The binder covers a largely helical patch on a pyridoxamine 5'-phosphate oxidase family protein from Fibrobacter sp., where nonpolar side chains, including a tryptophan, lie among charged residues and neighboring loops.

Target sequence: MTRHQVFALIEEMIDETSAAVLVTVDKEKLPHVRWVTPGCIGERQGAIFMVSGSQSAKVEQIRANPSAEMLFQTKTLDKILHVSGRINLLFNPSIRAETLECIGRNLHVFWKITPPESELVVLEFIISGAMLYVPQSGLRETVKFEAES

Starting binder sequence: MKIDYEEFKKEIKQLFKEGFSGESILNLIIKIARAYIIDDPGNIDKFIELLRFYRKLVKKKEENQ

Computed backbone of the complex, before any changes:
Amino acid sequence: MTRHQVFALIEEMIDETSAAVLVTVDKEKLPHVRWVTPGCIGERQGAIFMVSGSQSAKVEQIRANPSAEMLFQTKTLDKILHVSGRINLLFNPSIRAETLECIGRNLHVFWKITPPESELVVLEFIISGAMLYVPQSGLRETVKFEAES
Amino acid sequence: MKIDYEEFKKEIKQLFKEGFSGESILNLIIKIARAYIIDDPGNIDKFIELLRFYRKLVKKKEENQ
């Protein structure tokens, strides 16, 4: 499985489910997990984009430790994709507008649970590796990406 | 209540003309659109169109600098 195939699979899973699981680690090295609304931006290949309120617990955790994992899945669970990497916090208005344009139709509860006074920040998840799991066959295929700086 | 897309476009243009920053204009768009989306989730389509319009104006301003 190539890097290109991993991103194509992520796009397919996003199109189907509109959601993924994000795992962050806090300053005390304890894991935290939640659902997020991910998106792919065509001009910004190599990353997965999300938005969060700037004062959220996940943003505080990412500031302390940018290492993270994401889990994508198909609706039938016939394919499950584990993704590891690091998150950059992006604050400029251009990327905020672009990300909101990309994922906005999939943001449902987000608007009600995010305080109106909290500015939005973009989470740019840079993938360093992936593992595809196919439960029916027991297939586990691991890919490690070379860093693209 | 529905977003008046053409009226908001005029307001966005005017704010840029008056010298407000792209950041402050975006924050205002998000704040106003959020209220409309919470009231009526169907407003999300017009919010996406306003974001596209905003991005075009920002890109045009950057090209003219």

Binder helices 2 and 3 form the interface. Each design mutates the reference, the best binder so far, initially the starting sequence. All structures and binding effects are computed and would need checking by experiment.

## Design 1

Ile37 to Met (helix 2) is paired with Asp45 to Trp (helix 3). Ile37 rests against target Trp111, and Asp45 forms a salt bridge with target Arg105. The pair is predicted to be deleterious. Both new residues touch the same partners, but tryptophan cannot pair with a charge, which may explain the decline.

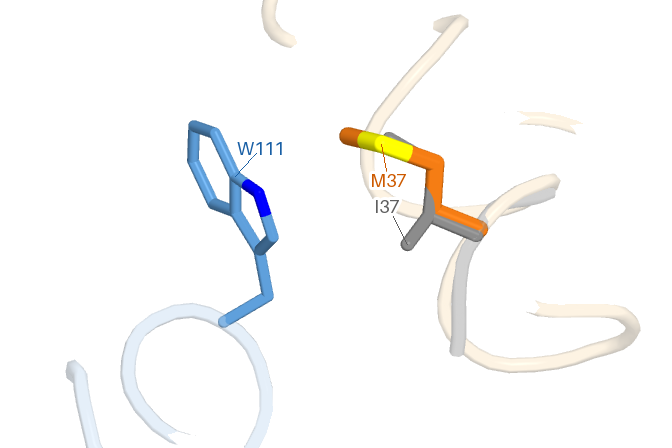
Ile37 to Met beside target Trp111, with the old side chain gray, the new one orange and the target blue. The close-ups each come from a single predicted structure, whose polar contacts are dashed; the discussion ignores those that don't recur across predictions.

## Design 2

Met1 to Ser changes a terminal residue with no steady target contact, while Ile38 to Leu changes a helix 2 residue lying against target Trp111 and Lys112. Computed binding goes up, and this becomes the reference. Leu38 keeps both partners, so the contacts do not explain the gain; leucine's shape or greater helix preference may help.

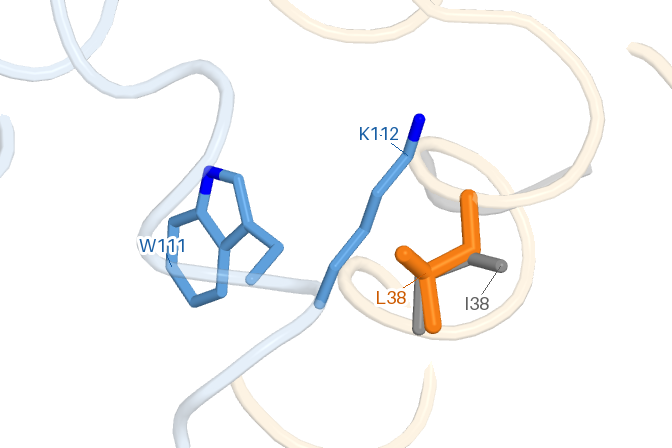
Ile38 to Leu with target Trp111 and Lys112.

## Design 3

Phe47 to Leu and Arg52 to Met both fall in helix 3. Phe47 touches target Trp111; Arg52 pairs with target Glu101, close to the like-charged target Arg105. Computed binding goes down sharply. Leu47 still reaches Trp111 and Met52 still meets Glu101, but the aromatic ring and the salt bridge are gone, and either loss could matter.

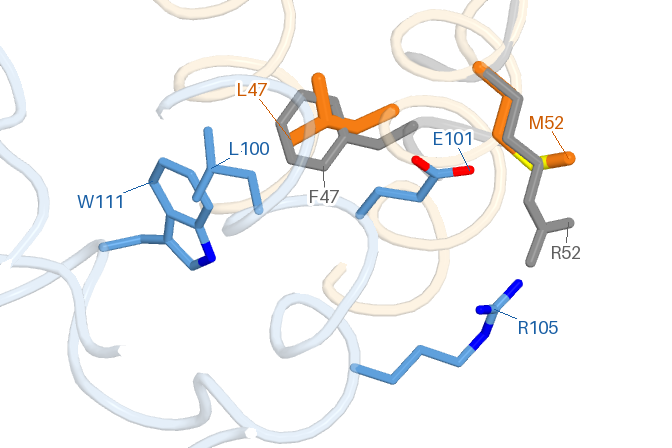
Phe47 to Leu and Arg52 to Met with target Glu101, Arg105 and Trp111.

## Design 4

Leu26 to Tyr alters a helix 2 residue nestled against target Pro93, Arg96 and Ala97, and Asp45 to Thr replaces the partner of target Arg105. The predicted effect is strongly deleterious. No reliable binding mode emerges; crowding by tyrosine and the missing negative charge are both plausible causes.

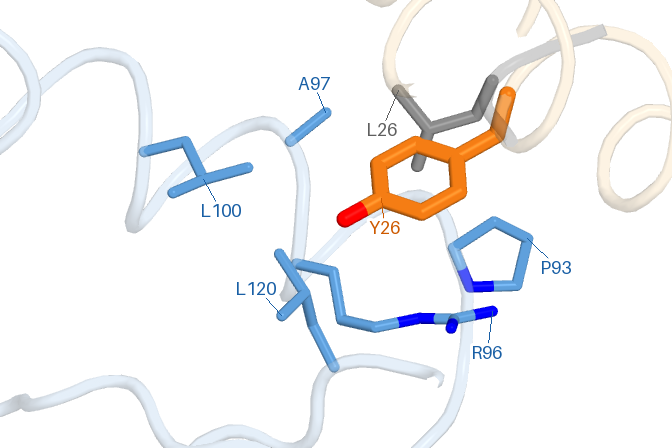
Leu26 to Tyr with target Pro93, Arg96 and Ala97.

## Design 5

Leu26 to Asp accompanies Ile30 to Leu. In helix 2, Leu26 contacts target Pro93, Arg96 and Ala97, and Ile30 contacts target Leu100 and Leu120. Computed binding goes down steeply, and the binder's placement becomes uncertain. A charge in this largely nonpolar cluster is probably costly, though Leu30 may contribute.

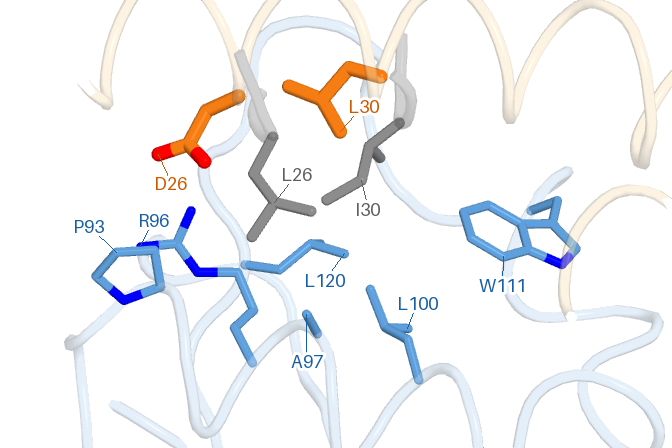
Leu26 to Asp and Ile30 to Leu, overlaid on the reference pose, with target Pro93, Arg96, Ala97, Leu100 and Leu120.

## Design 6

Leu26 to Ile and Ile30 to Leu exchange isomers at the same two sites, facing target Pro93, Arg96 and Ala97, and target Leu100 and Leu120, respectively. The exchange is predicted to be highly deleterious. Ile26 loses Arg96, Leu30 loses Leu100, and binder Arg34 shifts its hydrogen bonds from the backbone of target Trp111 and Thr114 to that of Pro115, Pro116 and Ser118. Side-chain shape appears to matter beyond hydrophobicity alone.

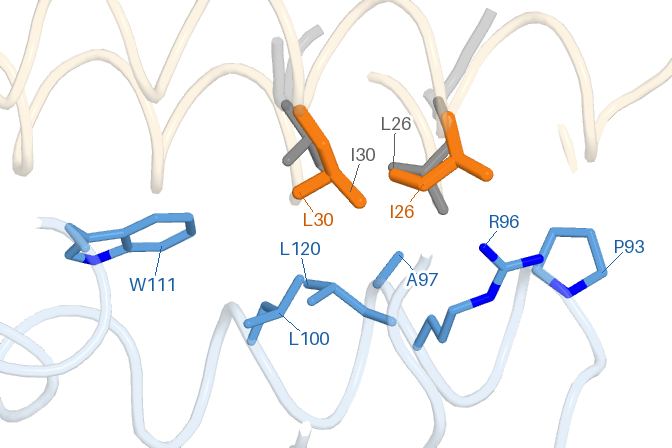
Leu26 to Ile and Ile30 to Leu with target Pro93, Arg96, Ala97, Leu100 and Leu120.

## Design 7

Asp45 to His and Tyr54 to Phe change helix 3 residues that contact target Arg105 and Ala97, respectively. Computed binding goes down. Phe54 keeps Ala97 and adds target Pro93, while His45 offers Arg105 a hydrogen bond in place of the salt bridge, probably a poorer match for a positive charge.

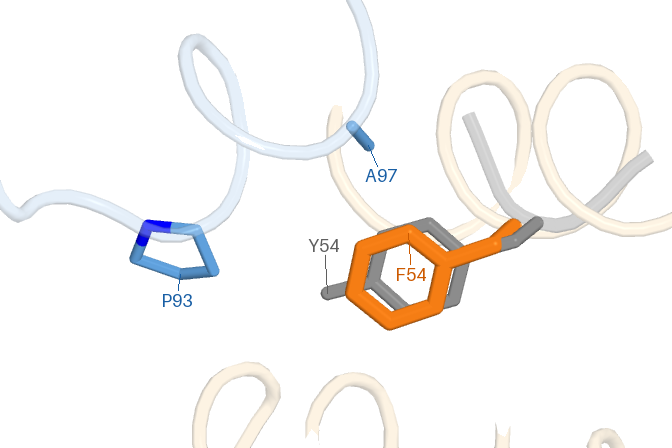
Tyr54 to Phe with target Pro93 and Ala97.

## Design 8

Lys31 to Ala, at a helix 2 site without steady target contact, comes with Leu51 to Asn. Leu51, in helix 3, lies against target Ala97, Leu100 and Glu101. A strongly deleterious effect is predicted, with no dependable bound arrangement. Placing a small polar amide in leucine's nonpolar seat is the likelier cause, although the mutations are not separated.

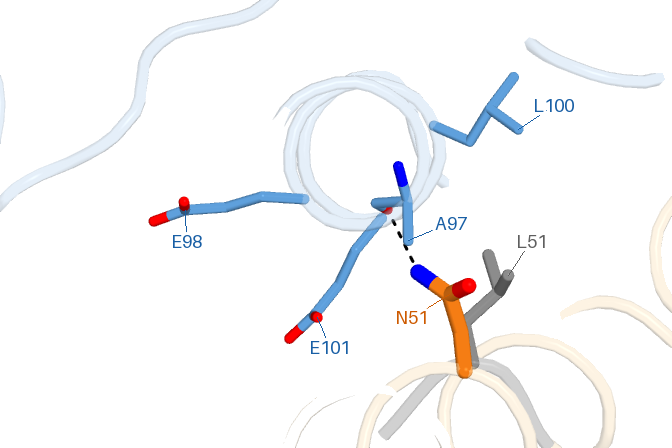
Leu51 to Asn with target Ala97, Leu100 and Glu101.

## Design 9

Glu23 to Asp shortens a helix 2 residue that touches target Pro93, pairs with target Arg96 and sits near the like-charged target Glu119. This mutation is predicted to be beneficial and is carried into the reference. Asp23 gives up Pro93 but keeps the salt bridge and remains near Glu119. The shorter side chain may hold its charge in place with less loss of flexibility.

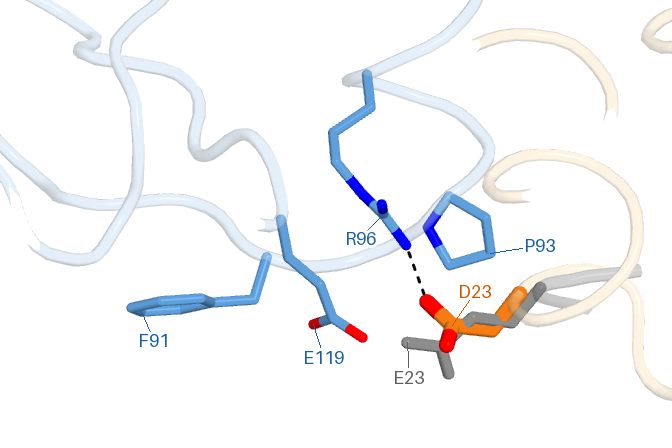
Glu23 to Asp with target Pro93, Arg96 and Glu119.

## Design 10

Asp23 to Leu replaces the partner of target Arg96. Arg55 to Tyr replaces a helix 3 residue that touches target Ala97 and forms salt bridges with target Glu98 and Glu101. Computed binding goes down markedly, and the model finds no convincing placement. Removing complementary charges from both helices is a likely reason.

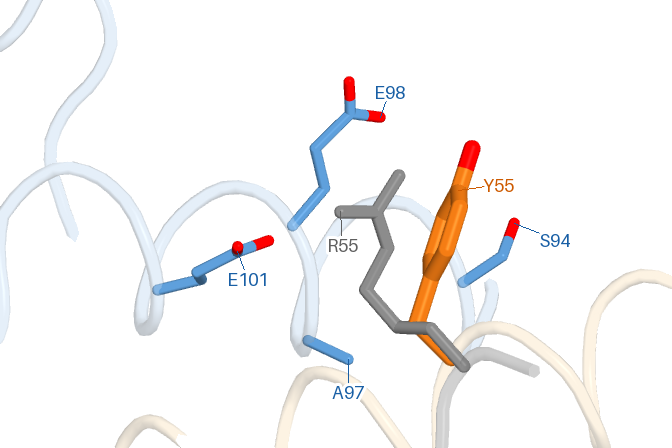
Arg55 to Tyr with target Ala97, Glu98 and Glu101.

## Design 11

Leu38 to Arg changes the residue set against target Trp111 and Lys112. On its own, it is predicted to be strongly deleterious. Arg38 retains Trp111 but loses Lys112, whose positive charge may repel it.

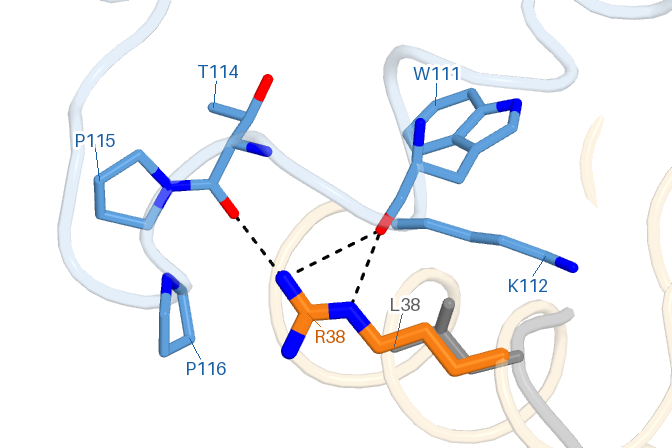
Leu38 to Arg with target Trp111, Lys112 and the neighboring loop.

## Design 12

Leu38 to Asn revisits the contact with target Trp111 and Lys112. Computed binding goes down by a wide margin. Asn38 only grazes either residue. Together with the arginine result, this suggests the site needs nonpolar bulk against the tryptophan ring and the lysine's carbon chain.

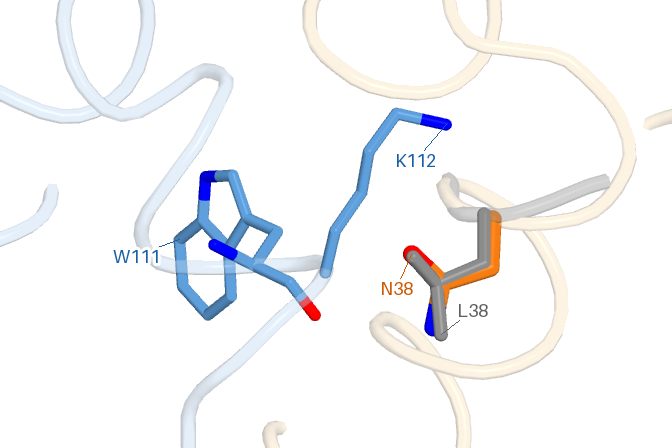
Leu38 to Asn with target Trp111 and Lys112.

## Design 13

Tyr54 to Phe, now alone, removes the hydroxyl from a ring touching target Ala97. The mutation is predicted to be neutral, and the reference stands. Phe54 again adds target Pro93. The hydroxyl seems dispensable, which points to Asp45 to His as the liability in design 7.

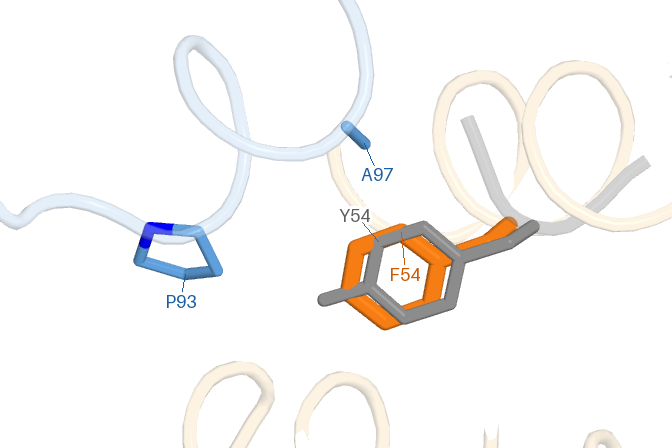
Tyr54 to Phe with target Pro93 and Ala97.

## Design 14

Glu62 to Leu alters a residue near the end of helix 3 with no lasting target contact. Computed binding is essentially unchanged, and the mutation is not kept. Leu62 likewise stays off the interface.

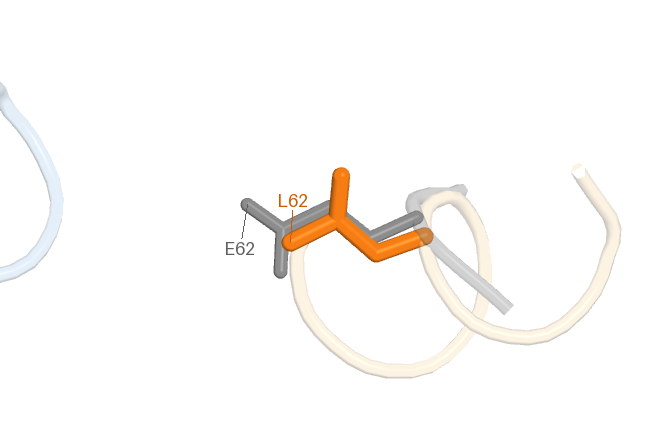
Glu62 to Leu, with no target residue near enough to draw.

## Design 15

Phe47 to Met and Leu51 to Tyr replace the helix 3 residues facing, respectively, target Trp111 and target Ala97, Leu100 and Glu101. The combination is predicted to be highly deleterious. Met47 has no steady target contact, and Tyr51 loses Ala97. Tyrosine may be too large here, and methionine a poor substitute for a ring.

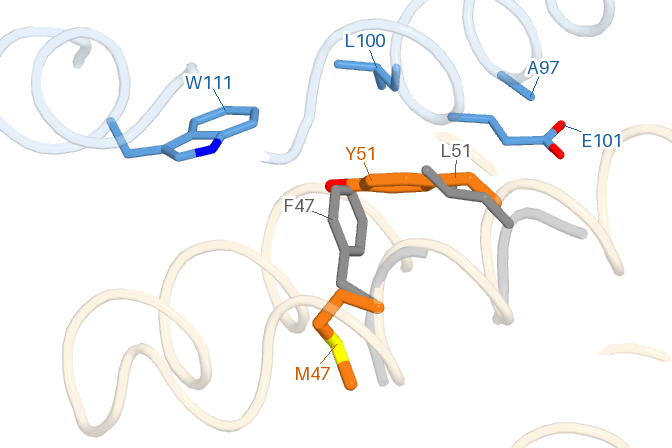
Phe47 to Met and Leu51 to Tyr with target Ala97, Leu100, Glu101 and Trp111.

## Design 16

Phe47 to His, at the contact with target Trp111, joins Leu51 to Tyr, facing target Ala97, Leu100 and Glu101. Computed binding goes down sharply. His47 and binder Ile37 both lose Trp111, and Tyr51 again misses Ala97. The smaller, polar ring may fit poorly, but the shared tyrosine could account for both this result and the last.

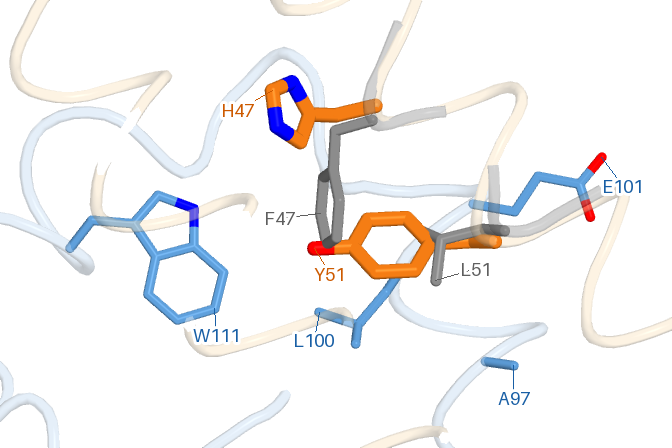
Phe47 to His and Leu51 to Tyr with target Ala97, Leu100, Glu101 and Trp111.

## Design 17

Asp39 to Lys reverses a helix 2 charge that has no steady target partner. The predicted effect is neutral, leaving the reference as it is. Lys39 finds no partner either, which probably explains the tolerance.

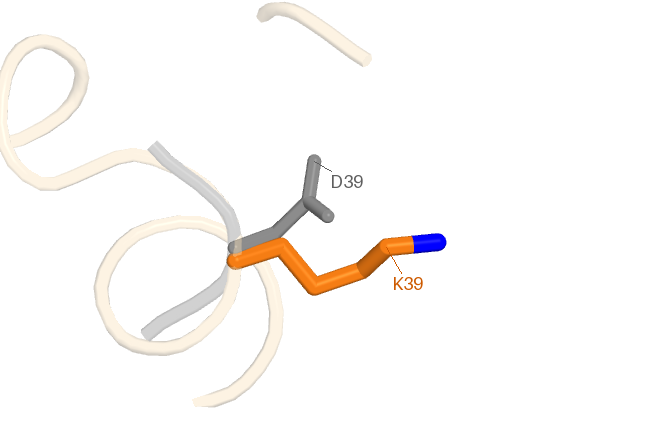
Asp39 to Lys, with no target residue in range.

## Design 18

Lys9 to Ala changes a helix 1 residue off the interface, and Gly22 to Phe changes a helix 2 residue that just brushes target Pro93. Computed binding goes up, making this the reference. Ala9 remains out of contact, while Phe22 lies against Pro93. Aromatic rings pack well on proline, so this contact is the likelier source of the gain, though it is not tested alone.

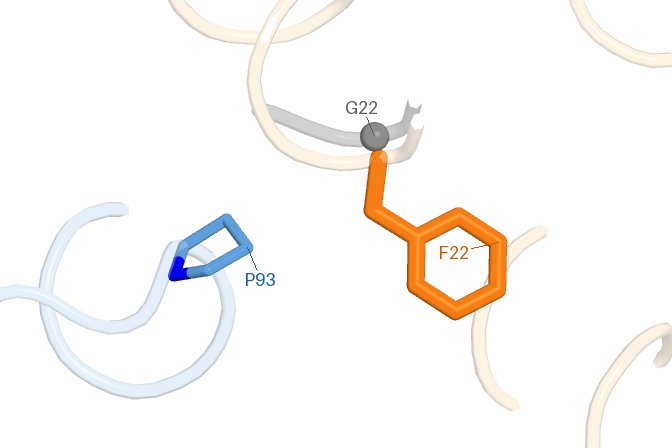
Gly22 to Phe with target Pro93.

## The resulting binder

Design 18 is the best overall, with a confidently modelled interface and much better predicted binding than the start. It carries Met1 to Ser, Lys9 to Ala, Gly22 to Phe, Glu23 to Asp and Ile38 to Leu.

Final sequence: SKIDYEEFAKEIKQLFKEGFSFDSILNLIIKIARAYILDDPGNIDKFIELLRFYRKLVKKKEENQ

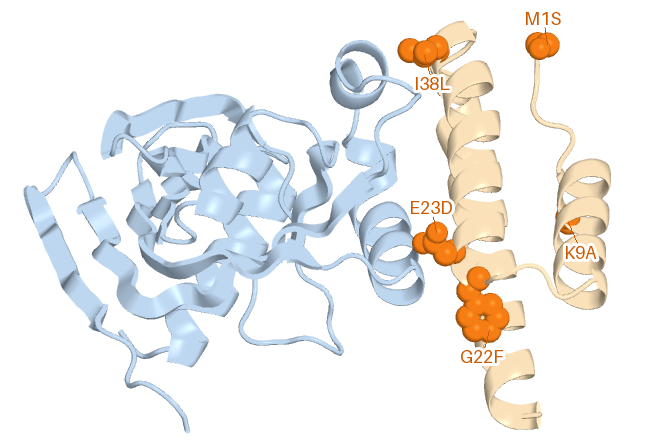
The final complex, with the target pale blue, the binder pale orange and the mutated side chains as orange spheres.

The predictions favor a closely fitted nonpolar center: binder Leu26, Ile30 and Leu51 over target Pro93, Ala97, Leu100 and Leu120, and binder Ile37, Leu38 and Phe47 around target Trp111. Binder Phe22 extends the cover of Pro93, and position 54 accepts either tyrosine or phenylalanine.

Around this center they favor complementary charges: binder Asp23 for target Arg96, Asp45 for target Arg105, and Arg52 and Arg55 for the target's Glu98 and Glu101 patch. Binder Arg34, never mutated, hydrogen-bonds to the target backbone at Trp111 and Thr114.

The predictions argue against polar or charged residues at binder position 38. They also disfavor removing salt bridges or changing the size, branching or polarity of positions 26, 30, 47 and 51, although that evidence comes from paired mutations.